# Refining a nanobody against ENPP4

The target was human ENPP4, a member of the ectonucleotide pyrophosphatase/phosphodiesterase family. The site considered here consisted mostly of loops and helices, with a mixture of charged, polar and aromatic side chains.

Target sequence: LPPKLLLVSFDGFRADYLKNYEFPHLQNFIKEGVLVEHVKNVFITKTFPNHYSIVTGLYEESHGIVANSMYDAVTKKHFSDSNDKDPFWWNEAVPIWVTNQLQENRSSAAAMWPGTDVPIHDTISSYFMNYNSSVSFEERLNNITMWLNNSNPPVTFATLYWEEPDASGHKYGPEDKENMSRVLKKIDDLIGDLVQRLKMLGLWENLNVIITSDHGMTQCSQDRLINLDSCIDHSYYTLIDLSPVAAILPKINRTEVYNKLKNCSPHMNVYLKEDIPNRFYYQHNDRIQPIILVADEGWTIVLNESSQKLGDHGYDNSLPSMHPFLAAHGPAFHKGYKHSTINIVDIYPMMCHILGLKPHPNNGTFGHTKCLLVDQWCI

Starting nanobody sequence: QVQLVESGGGLVQPGGSLRLSCVASGFTFSGSDYYAIGWFRQAPGKEREGLSSISGSSEGYTSYSDSVKGRFTISRDNAKNTVYLQMNSLKPEDTAVYYCAAGEYIRGSDYWTYDYWGQGTQVTVSS

The two are predicted to dock like this:
């Protein structure tokens, strides 16, 4: 049978939720498959960049989706959640669904994964849904399973995206045990529904399924605010993105803006672009602004007003609170195997291997994931 | 065009109860996990305070601030496109203008935003 892969993301699913909450359905999925307990994601630890890193194997500076809010000074273009459809933003890399469907007798399907409703290199997923947060998980799953079962050429790669627990993590904060327990139980029920639907349709035994996420979540507080307006007049810069990684485009001399900001708070690091730590792999793209501000974990950069956030992400990717997990089940994967850590960019070459695709140049290391796979010799 | 209209405010003695209503029009609240109606209040000279919210999901998930948890209950009637705030054990410090607001989650903004607000209804708790 041709290899098939379903890639599922539950946005904002922090790795340690697995240890701190009950997941009978996800634990059963893991018991019959594999778990990677921590996935070290890319900086900045935001939704659009990390979802694109999963499907390209590239750091943000290399794939060009460097934040959820971006500005390109040459073209004067803006990118945001409501303005994300211009292929210009996405064309610096080739996502796996494009590579997949350019193979003979293959197609790709997508239910809401970031970028899948955009033509990239003049190619859009063979079957897709335009992004609409109002569409239920059940409807997204119905479309994906219909396409996996009934398409010619057959769908061999499919993606499925869900907004929780990110939405609730922002609303309540990860420390709100009552609300997060309820939300995470609902997600576990959705995973149970996913597995049951795949079994009922005869897909389960021959479909590889990866369940992962883009980032975690940390607790915020009104006691942990960095008031940017107390340090610098907003007239001196254009604000491209605010918190927890602010993107600052100076309107006056860059050194002057930097000097006004560098001592603003002991809970914020201020970087000229060339001084951004090399470990972030976050420097070599024109979409990265000349100055960035990186708040400490749990701190919120605000202008001159209070924050309503109780949870956030985007912080330093070395923080365990920013790390998601990965679980997988299917004919390509071992049963009952746990692995401690991979890099999020490693998922791409693994997926290419499973699908028999030649990966584009990327930052992933196949060796990091080979112990998950039955056809590989694990050292 | 989204509109929200509050009603049910008034004068009440300490320890008493009131029920506020928020009727929404131009917006179907139910059926989406990513919409919410929230109740807020603002006392004279103070910042606006969030009190409670209910999601548009079929389950109708609720949240409460610590200042009202155990005393206030949010609920909804989807057929009337209406959200209620039952306020019990009222105290003089609950005196404020009460607002309902409609908001949504936007995945790329990492916020719940409340973009549509009612005109407010006065609640006064005094002996």
């Amino acid at each position: 049978l041709p290899p098939k892969l379903l890639l599922v993301s539950f946005d904002g699913f922090r790795a340690d939720y697995l240890k701190n909450y009950e997941f009978p359905h996800l634990q059963n999925f893991i018991k019959e498959g594999v778990l990677v307990e921590h996935v070290k994601n890319v900086f900045i630890t935001k939704t659009f960049p990390n979802h694109y890193s999963i499907v390209t194997g590239l750091y943000e500076e290399s794939h060009g989706i460097v934040a959820n809010s971006m500005y390109d000074a040459v073209t004067k273009k803006h990118f945001s959640d409501s303005n994300d459809k211009d292929p210009f933003w996405w064309n610096e890399a080739v996502p796996i669904w494009v590579t997949n469907q350019l193979q003979e007798n293959r197609s790709s399907a997508a239910a809401m994964w970031p970028g899948t409703d955009v033509p990239i290199h003049d190619t859009i997923s063979s079957y897709f849904m335009n992004y609409n947060s109002s569409v239920s998980f059940e409807e997204r799953l119905n479309n994906i399973t219909m396409w996996l079962n009934n398409s010619n050429p057959p769908v061999t790669f499919a993606t499925l995206y869900w907004e929780e627990p990110d939405a609730s993590g922002h609303k309540y904060g990860p420390e709100d045990k009552e609300n997060m327990s309820r939300v995470l139980k609902k997600i576990d029920d959705l995973i149970g529904d996913l597995v049951q639907r795949l079994k009922m349709l005869g897909l389960w035994e021959n479909l590889n399924v990866i369940i992962t996420s883009d980032h975690g979540m940390t607790q915020c507080s009104q006691d942990r605010l960095i008031n940017l307006d107390s340090c610098i007049d907003h007239s001196y810069y254009t604000l491209i993105d605010l918190s927890p990684v602010a993107a600052i485009l100076p309107k006056i001399n860059r050194t002057e803006v930097y000097n006004k900001l560098k001592n603003c708070s002991p809970h914020m690091n201020v970087y000229l672009k060339e001084d951004i730590p090399n470990r972030f792999y976050y420097q070599h793209n024109d979409r990265i602004q000349p100055i960035i501000l990186v708040a400490d974990e749990g701190w919120t950069i605000v202008l001159n007003e209070s924050s309503q956030k109780l949870g956030d992400h985007g912080y330093d990717n070395s923080l365990p609170s920013m790390h998601p997990f990965l679980a997988a089940h299917g004919p390509a994967f071992h049963k009952g195997y746990k692995h401690s850590t991979i890099n999020i960019v490693d998922i791409y070459p693994m997926m290419c291997h499973i699908l028999g695709l030649k990966p584009h140049p990327n930052n992933g290391t196949f060796g990091h994931t080979k112990c998950l796979l039955v056809d590989q010799w694990c050292i | 065009q989204v509109q929200l209209v509050e009603s049910g405010g008034g004068l009440v003695q300490p320890g008493g109860s009131l029920r506020l209503s928020c009727v929404a029009s131009g917006f179907t609240f139910s059926g989406s996990d990513y919409y919410a109606i929230g109740w807020f209040r603002q006392a004279p000279g103070k910042e606006r305070e969030g009190l409670s919210s209910i999601s548009g999901s079929s389950e109708g998930y609720t949240s409460y601030s610590d200042s009202v948890k155990g005393r206030f209950t949010i609920s909804r009637d989807n057929a009337k496109n209406t959200v209620y705030l039952q306020m019990n054990s009222l105290k003089p410090e609950d005196t404020a203008v009460y607002y309902c607001a409609a908001g949504e989650y936007i995945r790329g903004s990492d916020y719940w935003t409340y973009d549509y607000w009612g005109q407010g209804t006065q609640v006064t708790v005094s002996s």

None of these binders was made or assayed, and all structures and outcomes were computed. Residues are numbered sequentially along each chain, not by an antibody scheme. Every change was made in the binder, within its recognition loops, CDR1 to CDR3. Each candidate was built from the best design so far, called the template, and compared with it.

## 1. G103S

With G103S in CDR3, predicted binding was probably indistinguishable from that of the template. Serine adds a small polar side chain and restricts the backbone more than glycine does, but neither version could be placed reliably on the target. The starting design remained the template.

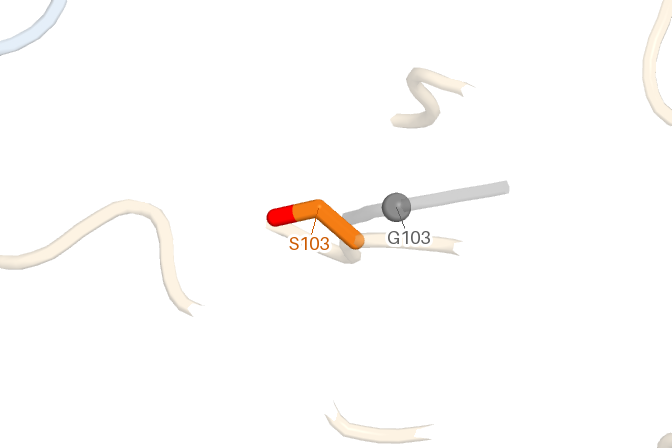
G103S, with no target residue near enough to draw; close-ups show the old side chain in gray, the new one in orange and target residues in blue. Only one of the repeated predictions is pictured each time, with dashes for its possible hydrogen bonds; the discussion ignores those that don't recur across predictions.

## 2. T62E

Under T62E in CDR2, predicted binding stayed just as poor. Replacing threonine with a longer, negatively charged side chain produced no dependable binding position, so there were no contacts to compare. The change was dropped.

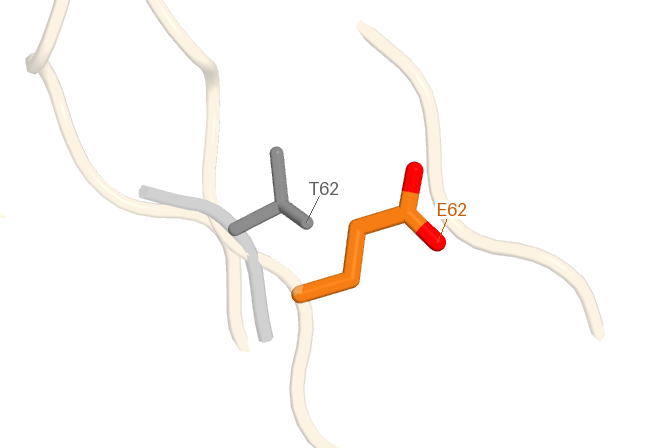
T62E, with no target residue within drawing range.

## 3. S57K

After S57K, also in CDR2, the computed affinity was as poor as before. Lysine supplied a positive charge on a flexible chain, yet the binder's placement remained uncertain. The template stayed as it was.

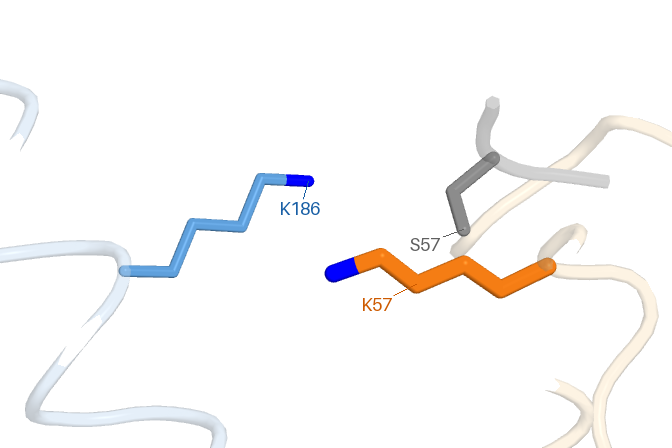
S57K with target K186.

## 4. Y35S, S53T, Y61F and Y111H

The Y35S, S53T, Y61F and Y111H mutant looked like a large improvement in predicted binding. The binder now took up a well-defined position. In CDR2, T53 hydrogen-bonded to target K171, and F61 lay against target R182, whose long chain and flat charged end offer a good surface for an aromatic ring.

Neither S35 in CDR1 nor H111 in CDR3 held a consistent contact. Removing those bulky tyrosines may have helped the loops fit, but no single change could be credited. All four entered the template.

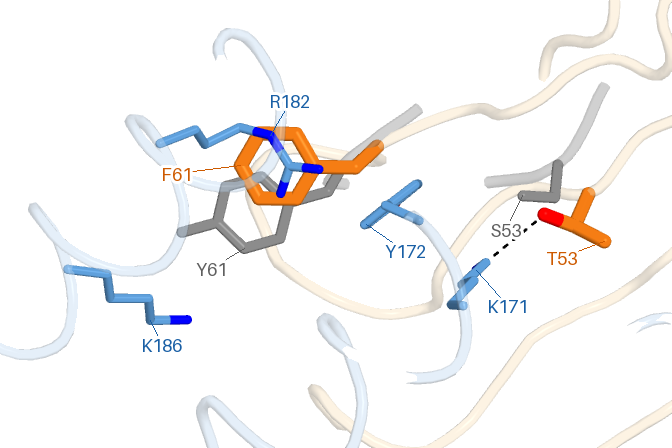
Y61F and S53T with target K171, Y172, R182 and K186.

## 5. T53D and T62I

With T53D and T62I, the modelled complex was probably looser than the template. D53 replaced the hydrogen bond to target K171 with a salt bridge. Position 62, which had only grazed target Y172 and N179, made a backbone hydrogen bond to target R182.

Binder F61 gained packing on target V183 and K186, but binder D33 lost its salt bridge to K186. Binder Y34 gave up target W162 while gaining a hydrogen bond to target E163. The losses in CDR1 may have outweighed the gains, and neither change was kept.

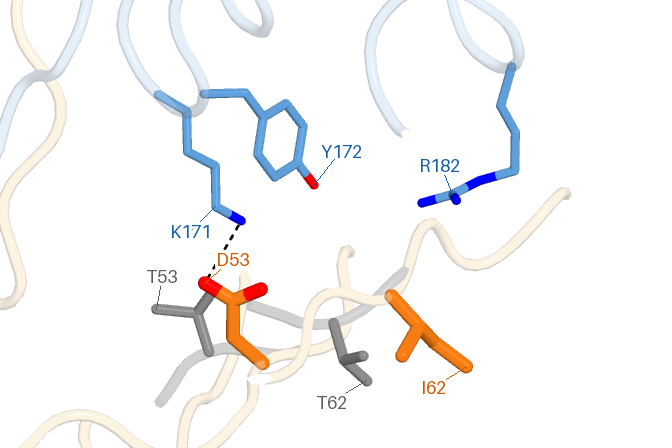
T62I and T53D with target K171, Y172 and R182.

## 6. G60S and H111L

Under G60S and H111L, predicted binding was severely impaired. The binder no longer had a reliable placement, although neither G60 in CDR2 nor H111 had steadily touched the target. The contacts did not explain this result, and the template was retained.

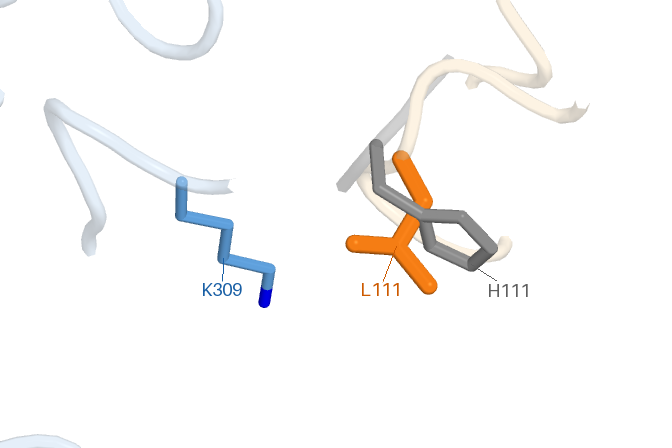
H111L with target K309.

## 7. Y34F and S58D

After Y34F and S58D, the computed affinity was much higher. In CDR1, Y34 had nestled against target S133, W162, E163, E164 and A167, hydrogen-bonding to W162 and the backbone of E163 and E164. F34 kept the packing without those bonds. A buried hydroxyl must shed its water, so its hydrogen bonds do not always repay their cost.

Position 58 in CDR2 had no persistent contact as either residue, though aspartate might have been attracted at longer range by the site's basic residues. The two effects could not be separated, and both changes joined the template.

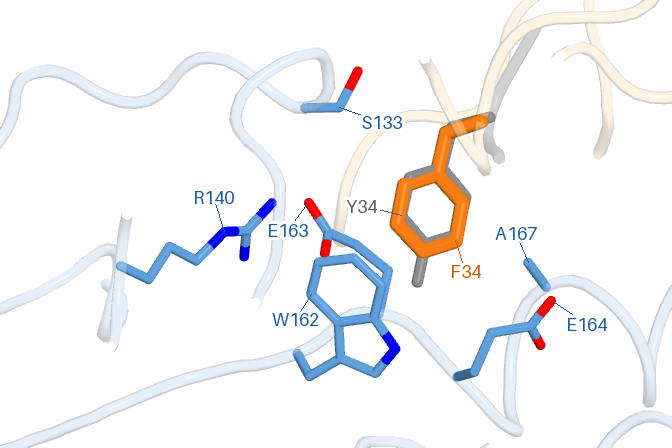
Y34F with target S133, R140, W162, E163, E164 and A167.

## 8. F34Y, T53D and D58S

The F34Y, T53D and D58S mutant looked like a large step backward in predicted binding. Y34 recovered its hydrogen bonds, D53 exchanged a hydrogen bond and packing on target K171 for a salt bridge, and S58 brushed target K186.

Extra polar contacts thus did not guarantee a better design. Undoing the previous pair of changes probably accounted for much of the loss. The template stood.

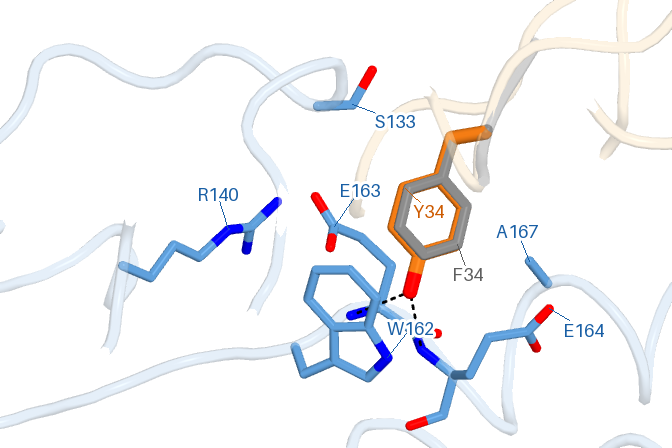
F34Y with target S133, R140, W162, E163, E164 and A167.

## 9. T53D and G60S

With T53D and G60S, binding was expected to be looser than in the template. D53 again formed a salt bridge to target K171, and S60 added a backbone hydrogen bond to target R182. Binder S55 and S57 gained hydrogen bonds, but binder E59 lost its salt bridge to target K186, and binder Y105 lost its backbone bond to target S133.

Threonine could both bond to the lysine and rest against it, which may have suited this spot better than a charge, although T53D was never tried alone. Both changes were discarded.

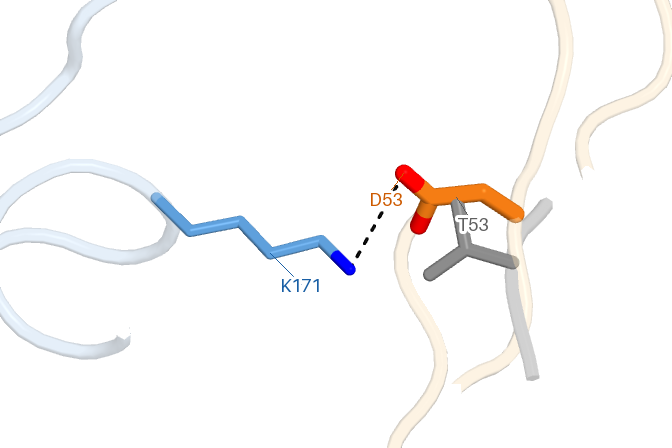
T53D with target K171.

## 10. S55Y and D58S

Under S55Y and D58S, modelled binding was greatly impaired. Where S55 in CDR2 had made no lasting contact, Y55 leaned on target K171 and hydrogen-bonded to target Y172. Binder K69 also gained a salt bridge with target E178, while position 58 remained unengaged.

These gains did not account for the decline. Loss of D58, shared with candidate 8, was a plausible cause. Neither change was carried forward.

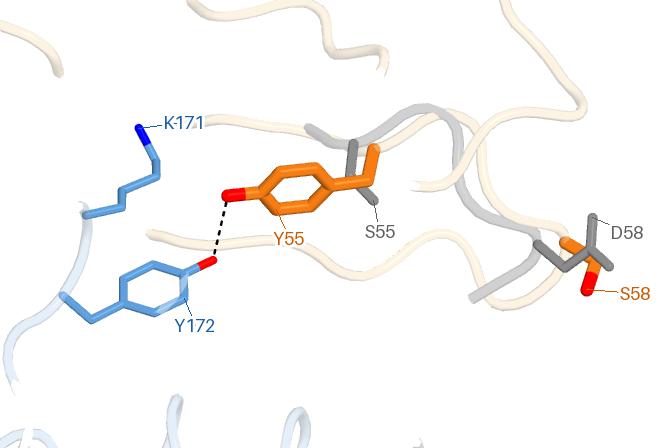
S55Y and D58S with target K171 and Y172.

## 11. T62I

After T62I alone, the predicted affinity was lower. In this template T62 made a backbone hydrogen bond to target R182, whereas I62 had no stable contact. Binder F61 shifted from R182 to target K171, among other rearrangements.

Isoleucine is branched like threonine but larger and without a hydroxyl, and it may have altered how CDR2 sat on the target. T62 stayed.

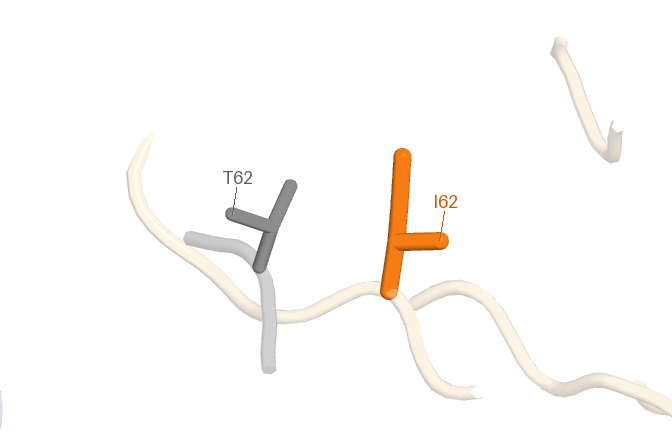
T62I, with no target residue close enough to show.

## 12. S35T, S55Y and G60S

The S35T, S55Y and G60S mutant looked like an improvement in computed binding. None of the replaced residues had steadily engaged the target. Now T35 skimmed target S134, Y55 rested on target K171 and hydrogen-bonded to target S168, and the S60 backbone bonded to target R182. Binder E59 moved its salt bridge from target K186 to R182, and binder F61 reached target V183.

S55Y and G60S had each appeared in losing candidates, which suggested that the accompanying changes mattered. All three entered the template, with the credit undivided.

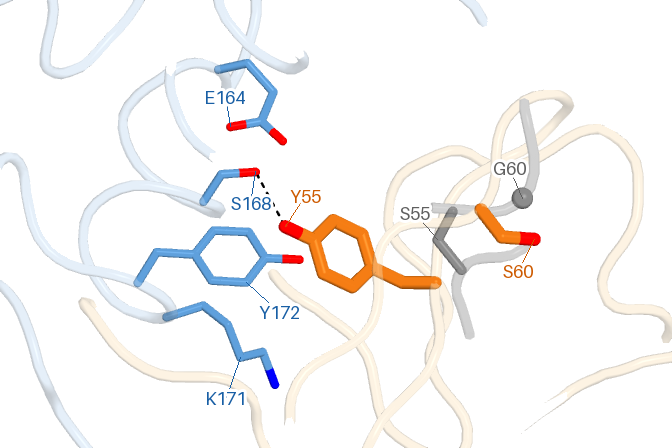
S55Y and G60S with target E164, S168, K171 and Y172.

## 13. G31A and F61Y

With G31A and F61Y, predicted binding was hard to distinguish from the template's. A31 in CDR1 touched target S134 as lightly as glycine had, and Y61 kept the ring's packing on target R182 and V183. Losses elsewhere, including the salt bridge from binder D33 to target K186, had little apparent net effect. The template was unchanged.

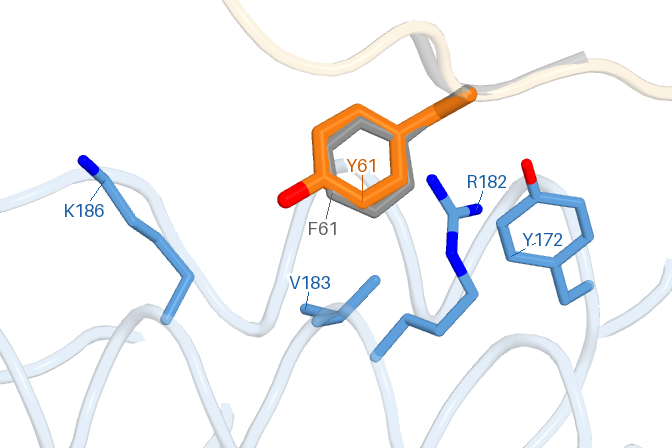
F61Y with target Y172, R182, V183 and K186.

## 14. F61Y

Under F61Y alone, predicted binding was essentially preserved. Both rings lay against target R182 and V183, although binder E59 lost its hold on R182. The ring seemed to be the useful feature, with the hydroxyl adding no net benefit. F61 was retained.

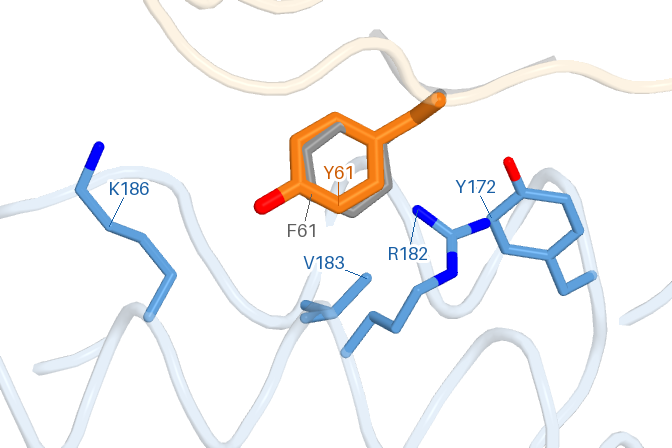
F61Y as a single change, with target Y172, R182, V183 and K186.

## 15. S60Q

After S60Q, the computed affinity was about the same. Both residues hydrogen-bonded to target R182 through their backbone, which probably explained why a longer side chain mattered little. Hydrogen bonds elsewhere were both gained and lost, and S60 stayed in the template.

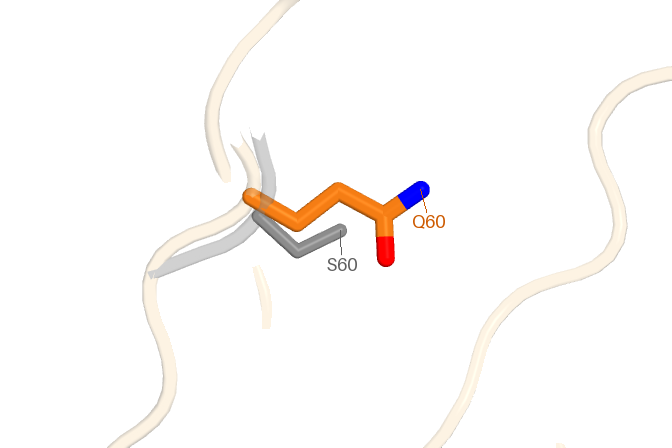
S60Q, with no target residue near enough to draw.

## 16. S57R and H111E

The S57R and H111E mutant looked like a slight improvement in predicted binding. S57 had only just reached target K186, whereas R57 hydrogen-bonded to the backbone of target S134 and lay along target S136. Arginine's length and hydrogen-bond donors suit it to reaching backbone carbonyls.

Position 111 stayed in marginal contact with target K309, though glutamate could have added some attraction to that lysine. Either change may have helped, and both joined the template.

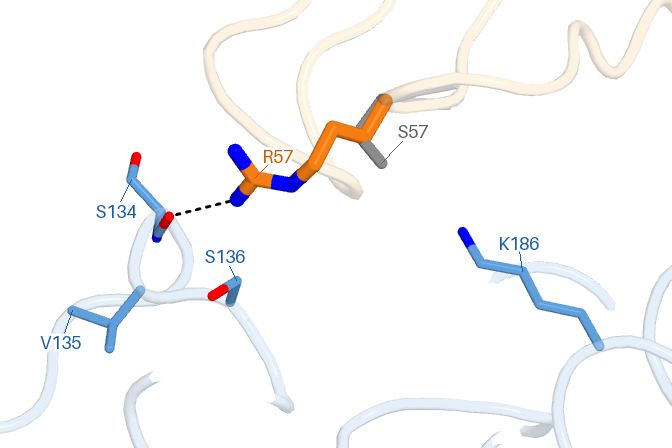
S57R with target S134, V135, S136 and K186.

## 17. R57Y

With R57Y, the modelled complex was probably looser than the template. Tyrosine lost the contacts with target S134 and S136 and merely grazed target K186. Binder E59 and S63 also lost packing on target R182 and K171, respectively. The rigid ring apparently could not reproduce arginine's reach, and R57 was kept.

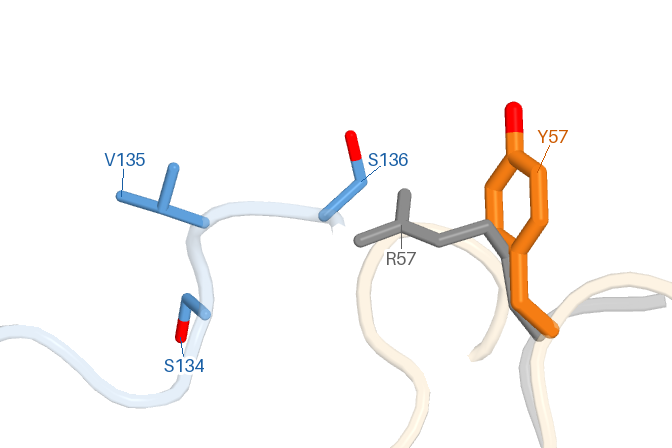
R57Y with target S134, V135 and S136.

## The final design

Candidate 16 was the best overall, with far better predicted binding than the start and a confidently modelled interface. Relative to the starting sequence, it carried Y34F, Y35T, S53T, S55Y, S57R, S58D, G60S, Y61F and Y111E.

Final sequence: QVQLVESGGGLVQPGGSLRLSCVASGFTFSGSDFTAIGWFRQAPGKEREGLSTIYGRDESFTSYSDSVKGRFTISRDNAKNTVYLQMNSLKPEDTAVYYCAAGEYIRGSDEWTYDYWGQGTQVTVSS

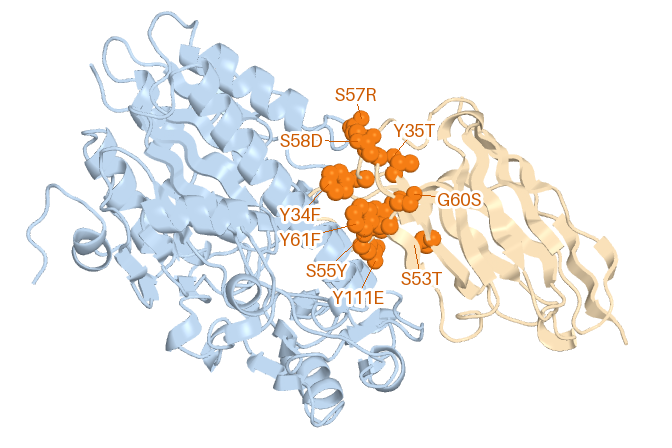
The final complex, with the target in pale blue, the binder in pale orange and side chains that differ from the start as orange spheres.

## What this target wants from a binder

The predictions favored aromatic packing surrounded by polar contacts. In CDR1, this meant phenylalanine at 34 against target W162 and its neighbours, with an acidic D33 paired with target K186. In CDR2, it meant threonine at 53 and tyrosine at 55 around target K171, either phenylalanine or tyrosine at 61 against target R182 and V183, and arginine at 57 reaching target S134. Binder E59 paired with target R182, while position 60 bonded through its backbone and accepted serine or glutamine. Aspartate at 58 accompanied the best designs despite lacking a steady contact.

CDR3 supplied much of the remaining interface through residues that were never varied, so their individual worth was untested. Binder Y105 bonded to target D166 and H170, and binder I106 lay against target D81 and Y131. Binder R107 sat among target F48, Y131 and Y161 and paired with target D84. Binder D110 paired with target K46, and binder W112 covered target A167 and K171.

The predictions argued directly against isoleucine at 62 and tyrosine in place of R57. Less certainly, because these came only in combinations, they disfavored aspartate at 53, leucine at 111, and a return to tyrosine at 34 or serine at 58. They did not reliably reward an added salt bridge or hydrogen bond, so each is best judged together with what shifts across the rest of the interface.